Mutations of a minibinder against a DUF2750 domain-containing protein

The target is a DUF2750 domain-containing protein from Flavobacteriaceae.

Target sequence: MKVFYTNYATDKGIDSENAIEIDTQSVVDIFLDLVDSEDSFLGLVDENNNVIQFSNEENQWLLDIPNPPNFKNMQAYLKDTECLNLIVEILNKNKIKTNMKLYEVNIMEETLSEVLERKG

Starting binder sequence: PTVEELAERLLELAREIEYEKIERMVENLIEAARAGDKKRMEKVSRGVMAAFQFVLNRRIENPESEEERRMYEEILEEVNEIREELEEAIHEAQ

Modelled complex:
């Protein structure tokens, strides 16, 4: 499984088109650096180009699974440690899969927070 | 206690669990405290706590012995107590 990321606090990163395989511990260490870096993100890419991305939104993370060719992405908000546990699980199983509740978001028209407000 | 004093306690715990990454993160917290950079202290502290909680929970779930599990549980309790004090100390930092 390949990794890409951007750390806006340090201007370090690996572009998504140049995503690379690295060991699980190194991915954990990269993510930990992103926790204190606003708007930074980390993504995982499998062999079929399925993507899961974690974007730092201050006190929470936005999990995003794109669903091309449509723009109905699967999303959820996560805490720091929930992201870390999921990242390790995905890397260990080499499979982008989670049992957590995800929400379908039409990213051309709405945000996850708007979807959550509708569902109450 | 001050942010720097609490961070030094965390540094000792990071050394007990032998996790160099957390040691480096705690050193960054000490640097932020010495600089009086409250916003940096808040952000680095969040990362430090996430790292401790992640590593300790995993080791508690898969210990090499019951004695090791209890050791990590005691360290986690101390980290959580320090977290509460640290949040207060950072808030009071001016």

All structures and binding outcomes described here are computed predictions, and none has been measured.

1. Mutating binder Lys43 to Arg, Arg46 to His, Ala50 to Lys and Phe54 to Ile, all in helix 3, lowers predicted affinity. Positions 43 and 46 lose their salt bridges to target Glu38 and Asp80. The binder shifts, with His46 hydrogen bonding to target Asp36 and Lys50 to the backbone of target Val35. Where Phe54 met target Val28, Leu84 and Val88, Ile54 lies against Leu32, Val35, Asp80 and Leu84. The new contacts apparently do not repay the losses, and the starting design remains the baseline.

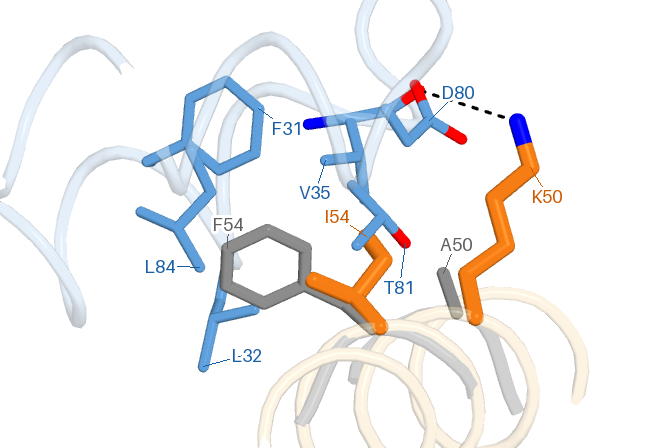
Phe54 to Ile and Ala50 to Lys near target Leu32, Val35, Asp80 and Leu84, with the old binder laid onto the new pose, old side chains gray, new ones orange and target residues blue. The close-ups each come from a single predicted structure, whose polar contacts are dashed; the text follows the consensus of the predictions, so the two can differ.

2. With binder Val44 mutated to Lys and Glu73 to Gln, predicted affinity rises. Val44, in helix 3, only grazes target Asp36, whereas the longer, positively charged lysine lies against it and forms a salt bridge. Position 73, in helix 4, has no lasting target contact in either form. The salt bridge is the likelier cause, although the mutations are not tested separately. Both enter the baseline.

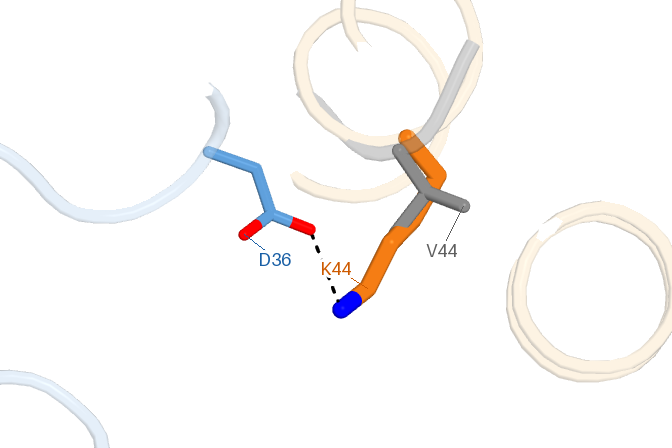
Val44 to Lys beside target Asp36.

3. Binder mutations Arg46 to His and Ala51 to Ile make predicted affinity fall sharply. In the baseline, Arg46 forms a salt bridge with target Asp80 and hydrogen bonds to target Asn56 and the Glu58 backbone, while Ala51 sits against target Leu32. The variant cannot be placed reliably on the target. Histidine may lack the reach and charge of arginine, and isoleucine may crowd a snug site. The baseline stands.

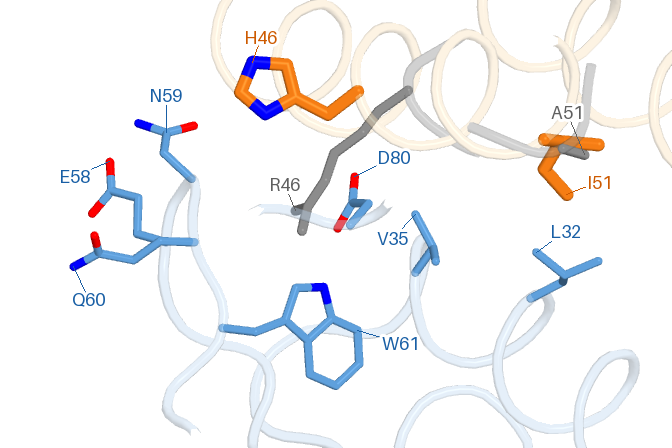
Arg46 to His and Ala51 to Ile near target Leu32, Glu58 and Asp80.

4. The binder variant combining Met25 to Ile, Lys43 to Leu, Arg46 to Asn and Ala50 to Val shows a large fall in predicted affinity. Ile25 and Val50 preserve contact with target Leu32 and Asp80, respectively. Leu43, however, cannot pair with target Glu38, Asn46 makes only a hydrogen bond to target Asp80, and binder Lys21 leaves target Leu32. Removing positive charge opposite an acidic surface plausibly contributes, and the variant is discarded.

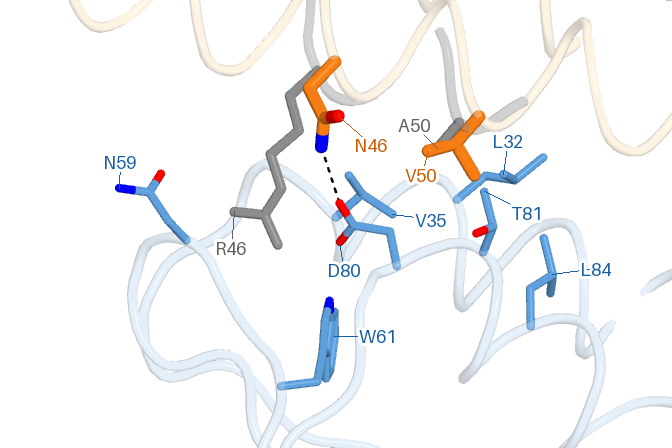
Arg46 to Asn and Ala50 to Val near target Val35, Asn59 and Asp80.

5. When binder Lys43 is mutated to Asn, Arg46 to Asn, Ala50 to His and Phe54 to Leu, predicted affinity falls steeply. The mutations remove the charged partners of target Glu38 and Asp80, add bulk beside Asp80 and take away the ring covering target Val28, Leu84, Asn85 and Val88. No dependable complex emerges to show which matters most, and none is kept.

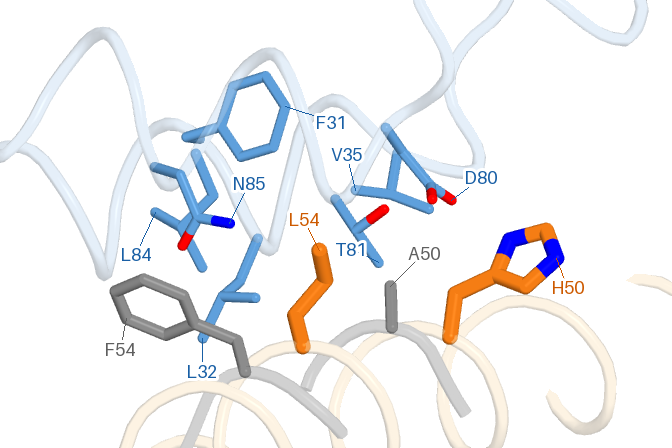
Phe54 to Leu and Ala50 to His near target Leu32, Asp80 and Leu84.

6. Together, binder Tyr19 to Trp, Lys43 to Arg, Phe54 to Leu and Arg58 to Ile greatly lower predicted affinity. In the baseline, the loop residue Tyr19 hydrogen bonds to target Gln25, and Arg58 just reaches target Val88. The variant's placement is uncertain. Although positions 19, 43 and 54 stay aromatic, basic and hydrophobic, respectively, their altered shapes may fit less well. The baseline is retained.

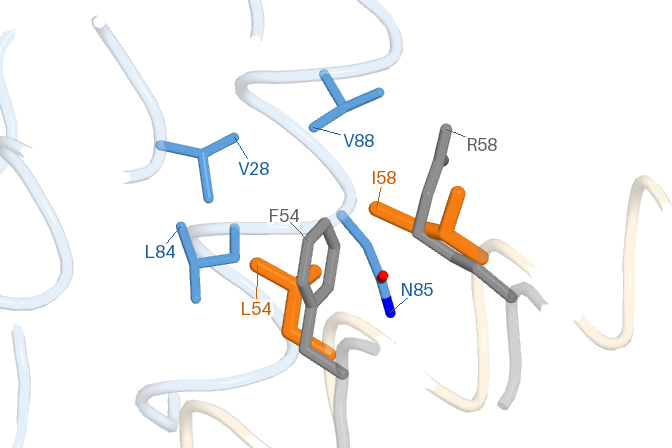
Phe54 to Leu and Arg58 to Ile near target Val28, Leu84 and Val88.

7. On mutation of binder Glu8 to Asp, Glu18 to Arg, Lys21 to Arg and Lys43 to Gln, predicted affinity falls markedly. Positions 8 and 18 have no stable target contact. In helix 2, Arg21 keeps the salt bridge to target Asp33 and adds one to Asp29, but both it and binder Met25 lose contact with target Leu32. Gln43 gives up the pairing with target Glu38. These losses may outweigh the added bridge, and the variant is dropped.

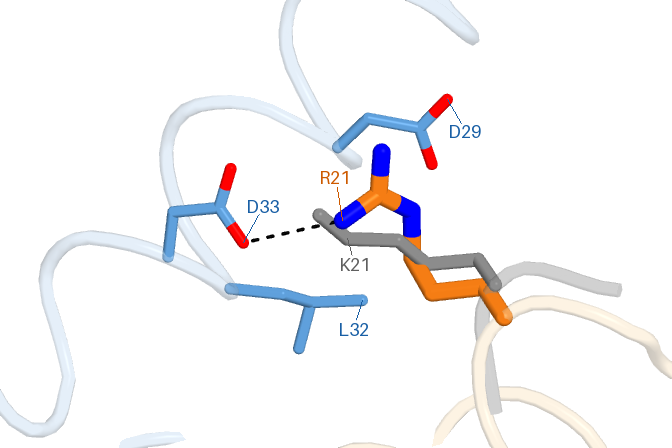
Lys21 to Arg with target Asp29, Leu32 and Asp33.

8. Binder Tyr19 to Phe, Met25 to Lys, Arg46 to Phe and Phe54 to Leu bring a steep fall in predicted affinity. No trustworthy pose results, so the explanation rests on chemistry. Phe19 lacks the hydroxyl for bonding to target Gln25, Lys25 puts a charge where methionine met hydrophobic target Leu32, and Phe46 cannot form a salt bridge with target Asp80. The baseline is unchanged.

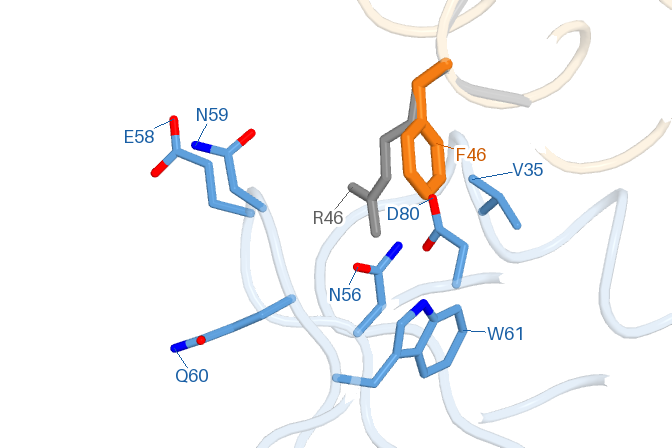
Arg46 to Phe near target Asn56, Glu58 and Asp80, with the variant laid onto the earlier design's pose.

9. With binder Lys44 mutated to Arg and Phe54 to Val, predicted affinity falls. Arg44 maintains the salt bridge to target Asp36, but the small Val54 reaches only Leu84 of the target's hydrophobic patch. Binder Lys43 loses its packing against target Glu38, and Arg46 its contacts with target Val35 and Asn56. New contacts from binder Ala50 to target Thr81, and from Arg58 to target Gln25 and Val88, seem not to compensate. Neither mutation is adopted.

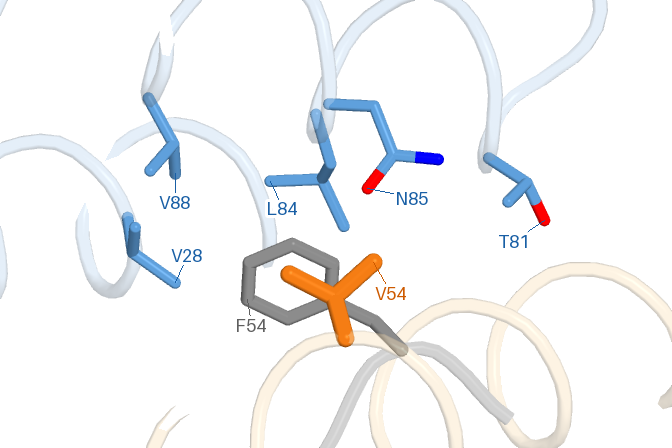
Phe54 to Val near target Val28, Leu84, Asn85 and Val88.

10. Pairing binder Arg46 to Asn with Phe54 to Val leaves predicted affinity about level. Asn46 only skims target Asp80, Val54 meets just target Leu84, and binder Lys43 loses its packing against target Asp36 and Glu38. In exchange, the binder's Gly47 backbone hydrogen bonds to Asp80, while Ala50 and Arg58 settle against target Thr81 and Val88. These gains may offset the losses, but the contacts do not fully explain the result. The baseline stays, although Arg46 and Phe54 are evidently replaceable in this combination.

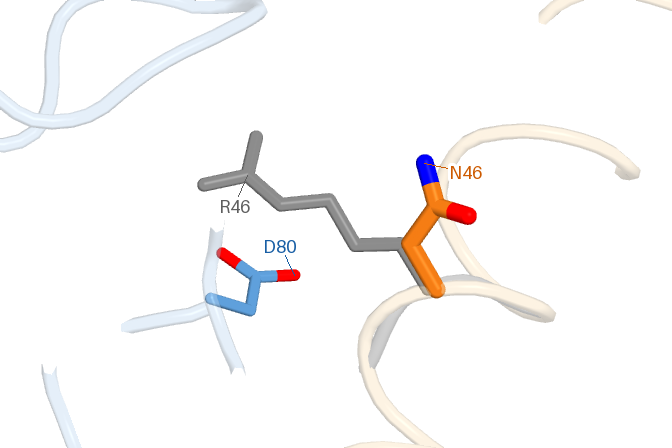
Arg46 to Asn beside target Asp80, with the old binder laid onto the new pose.

11. Mutating binder Phe54 to Tyr and Arg58 to Met lowers predicted affinity. Tyr54 still covers target Val28, Leu84 and Val88 but not Asn85, and Met58 loses the faint contact with Val88. Binder Gln53 gains target Thr81 as Ala50 leaves target Asp80. A hydroxyl may be unwelcome on this largely nonpolar patch, though the modest contact changes leave the cause open. The variant is set aside.

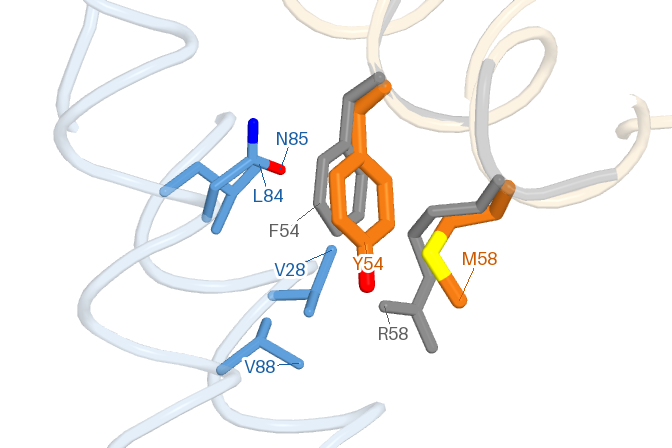
Phe54 to Tyr and Arg58 to Met near target Val28, Leu84, Asn85 and Val88.

12. For binder Lys44 to Thr, Gly47 to Ala, Phe54 to Gln and Arg58 to Glu, the fall in predicted affinity is large. The new contacts cannot be assigned with confidence. Threonine lacks the charge that pairs with target Asp36, alanine adds bulk near target Val35, and glutamine is polar where the target is hydrophobic. Glu58 also makes the binder more negative, probably a liability against this acidic target. Nothing is carried forward.

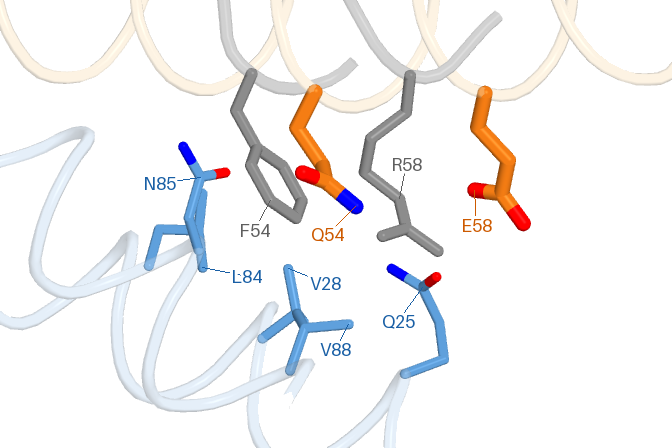
Phe54 to Gln and Arg58 to Glu near target Gln25, Val28, Leu84 and Val88.

13. When binder Tyr19 is mutated to His, Lys21 to Glu, Met25 to Leu and Phe54 to His, predicted affinity falls far below the baseline. The binding geometry is unresolved. Glu21 would plausibly be repelled by target Asp29 and Asp33, which the lysine contacts, and the more polar His54 may suit target Val28, Leu84 and Val88 poorly. The variant is rejected.

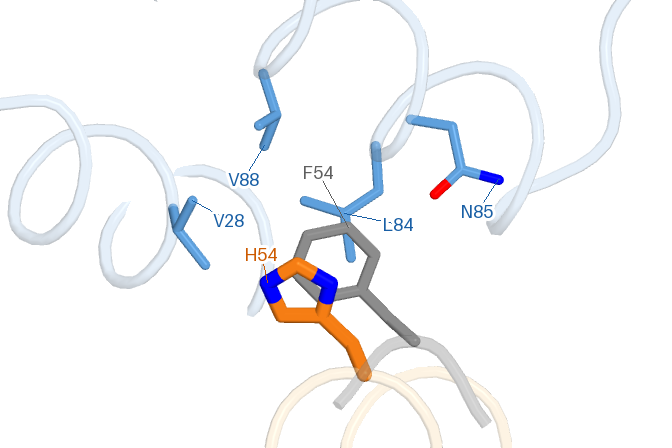
Phe54 to His with target Val28, Leu84, Asn85 and Val88.

14. Binder Lys21 to Asn and Phe54 to Asn sharply reduce predicted affinity. A short, neutral amide can reproduce neither the salt bridge from Lys21 to target Asp33 nor the broad nonpolar contact of Phe54 around target Leu84. Weakening helices 2 and 3 at the interface simultaneously may explain why no reliable pose is found. The baseline holds.

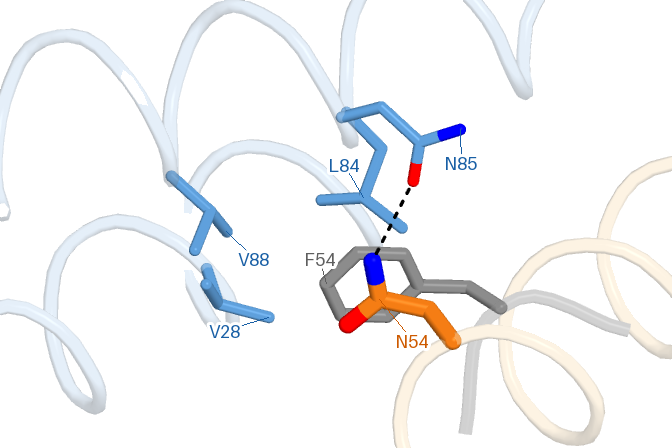
Phe54 to Asn with target Val28, Leu84, Asn85 and Val88.

15. With binder Met41 mutated to Gln, Lys44 to Ala, Ala50 to Leu and Gln53 to Glu, predicted affinity falls. Leu50 extends beyond target Asp80 to Phe31, Leu32, Thr81 and Leu84, Glu53 hydrogen bonds to target Thr81, and position 41 stays out of steady contact. Ala44, however, forfeits the salt bridge to target Asp36. That loss may outweigh the added contacts, consistent with variant 2, and the mutations are not retained.

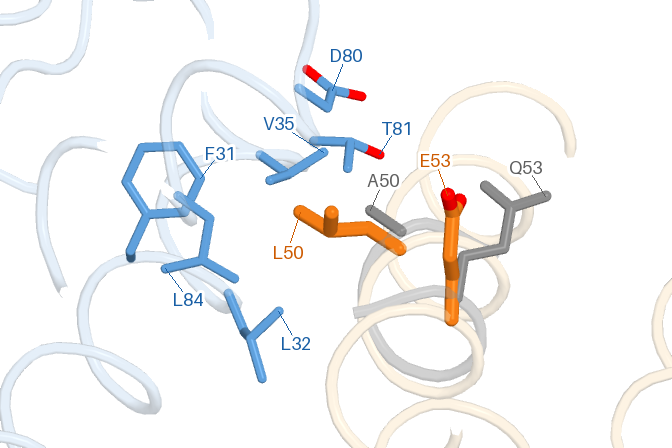
Ala50 to Leu and Gln53 to Glu near target Phe31, Leu32, Asp80, Thr81 and Leu84.

16. Mutating binder Glu12 to Ala, Asn28 to Gly, Arg40 to Met and Gln53 to Glu raises predicted affinity. Glu53 rests against target Thr81, which glutamine only brushes. The other positions have no persistent target contact before or after; Arg40 pairs with target Asp36 in the starting design, but no longer does so in the baseline. Closer contact with Thr81 may help, though no mutation can be credited alone. This variant becomes the baseline.

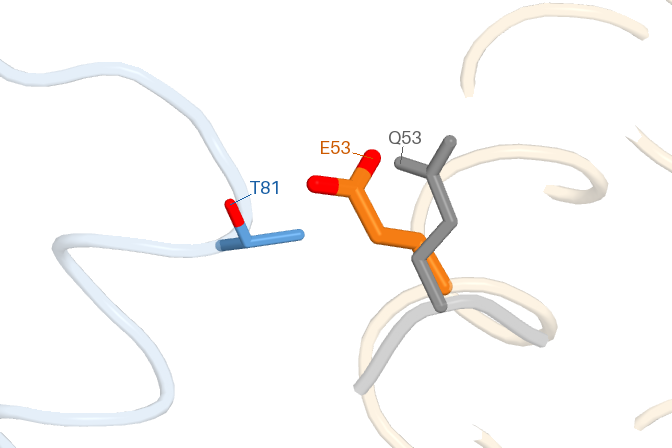
Gln53 to Glu beside target Thr81.

17. After mutation of binder Tyr19 to Phe and Arg46 to Glu, predicted affinity falls steeply. Phe19 loses the hydrogen bonds that tyrosine makes to target Gln25 and Asp29. Glu46 replaces the arginine's salt bridge and hydrogen bonds with a negative charge close to target Asp80, probably causing repulsion. Binder Lys43, Glu53 and Phe54 also lose packing against target Glu38, Thr81 and Asn85, respectively. The baseline is kept.

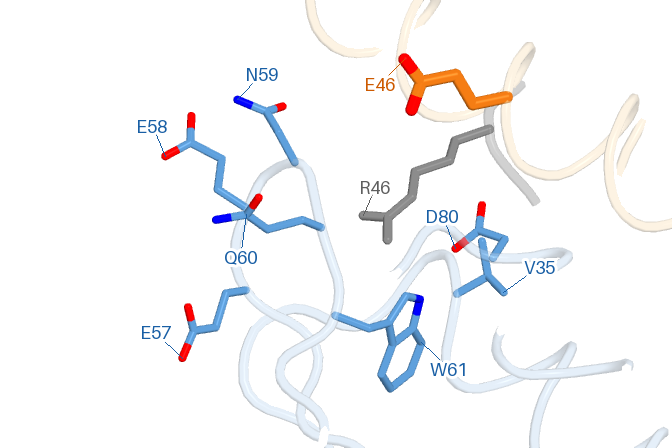
Arg46 to Glu near target Val35, Glu58, Asn59 and Asp80.

The best design is variant 16, which carries Glu12 to Ala, Asn28 to Gly, Arg40 to Met, Val44 to Lys, Gln53 to Glu and Glu73 to Gln. Its predicted affinity exceeds that of the starting design, and its interface is modelled with confidence.

Final binder sequence: PTVEELAERLLALAREIEYEKIERMVEGLIEAARAGDKKMMEKKSRGVMAAFEFVLNRRIENPESEEERRMYQEILEEVNEIREELEEAIHEAQ

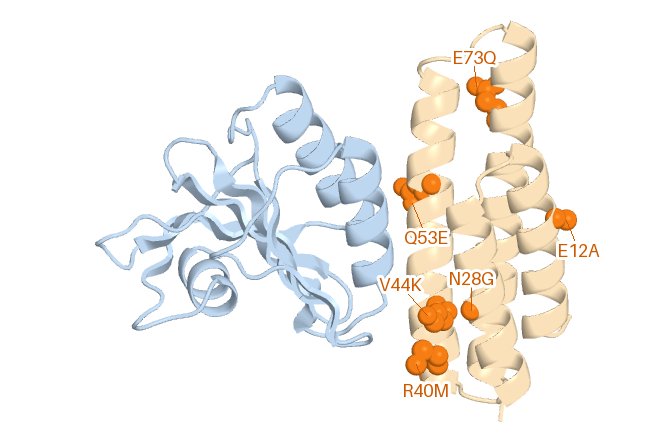
The final complex, with the target pale blue, the binder pale orange and side chains that differ from the start as orange spheres.

Against this target, the predictions favor positive side chains facing the acidic residues: binder Lys21 at target Asp33, Lys43 at Glu38, Lys44 at Asp36 and Arg46 at Asp80. Arg46 also supplies hydrogen bonds to target Asn56 and the Glu58 backbone. For the nonpolar surface, they favor binder Phe54 over target Val28, Leu84 and Val88, with Met25 and a small Ala51 against target Leu32. Binder Tyr19 adds hydrogen bonds to target Gln25 and Asp29, while Ala50 and Glu53 sit against target Asp80 and Thr81.

The predictions disfavor variants with acidic residues at binder positions 21 or 46, neutral replacements for Lys43 or Lys44, polar residues at 54, or added bulk at 50 or 51. Because every variant combines mutations, these preferences are inferences, and variant 10 shows that they depend on context. The favored course is to preserve the existing salt bridges and hydrophobic contacts while strengthening marginal ones, as at binder positions 44 and 53.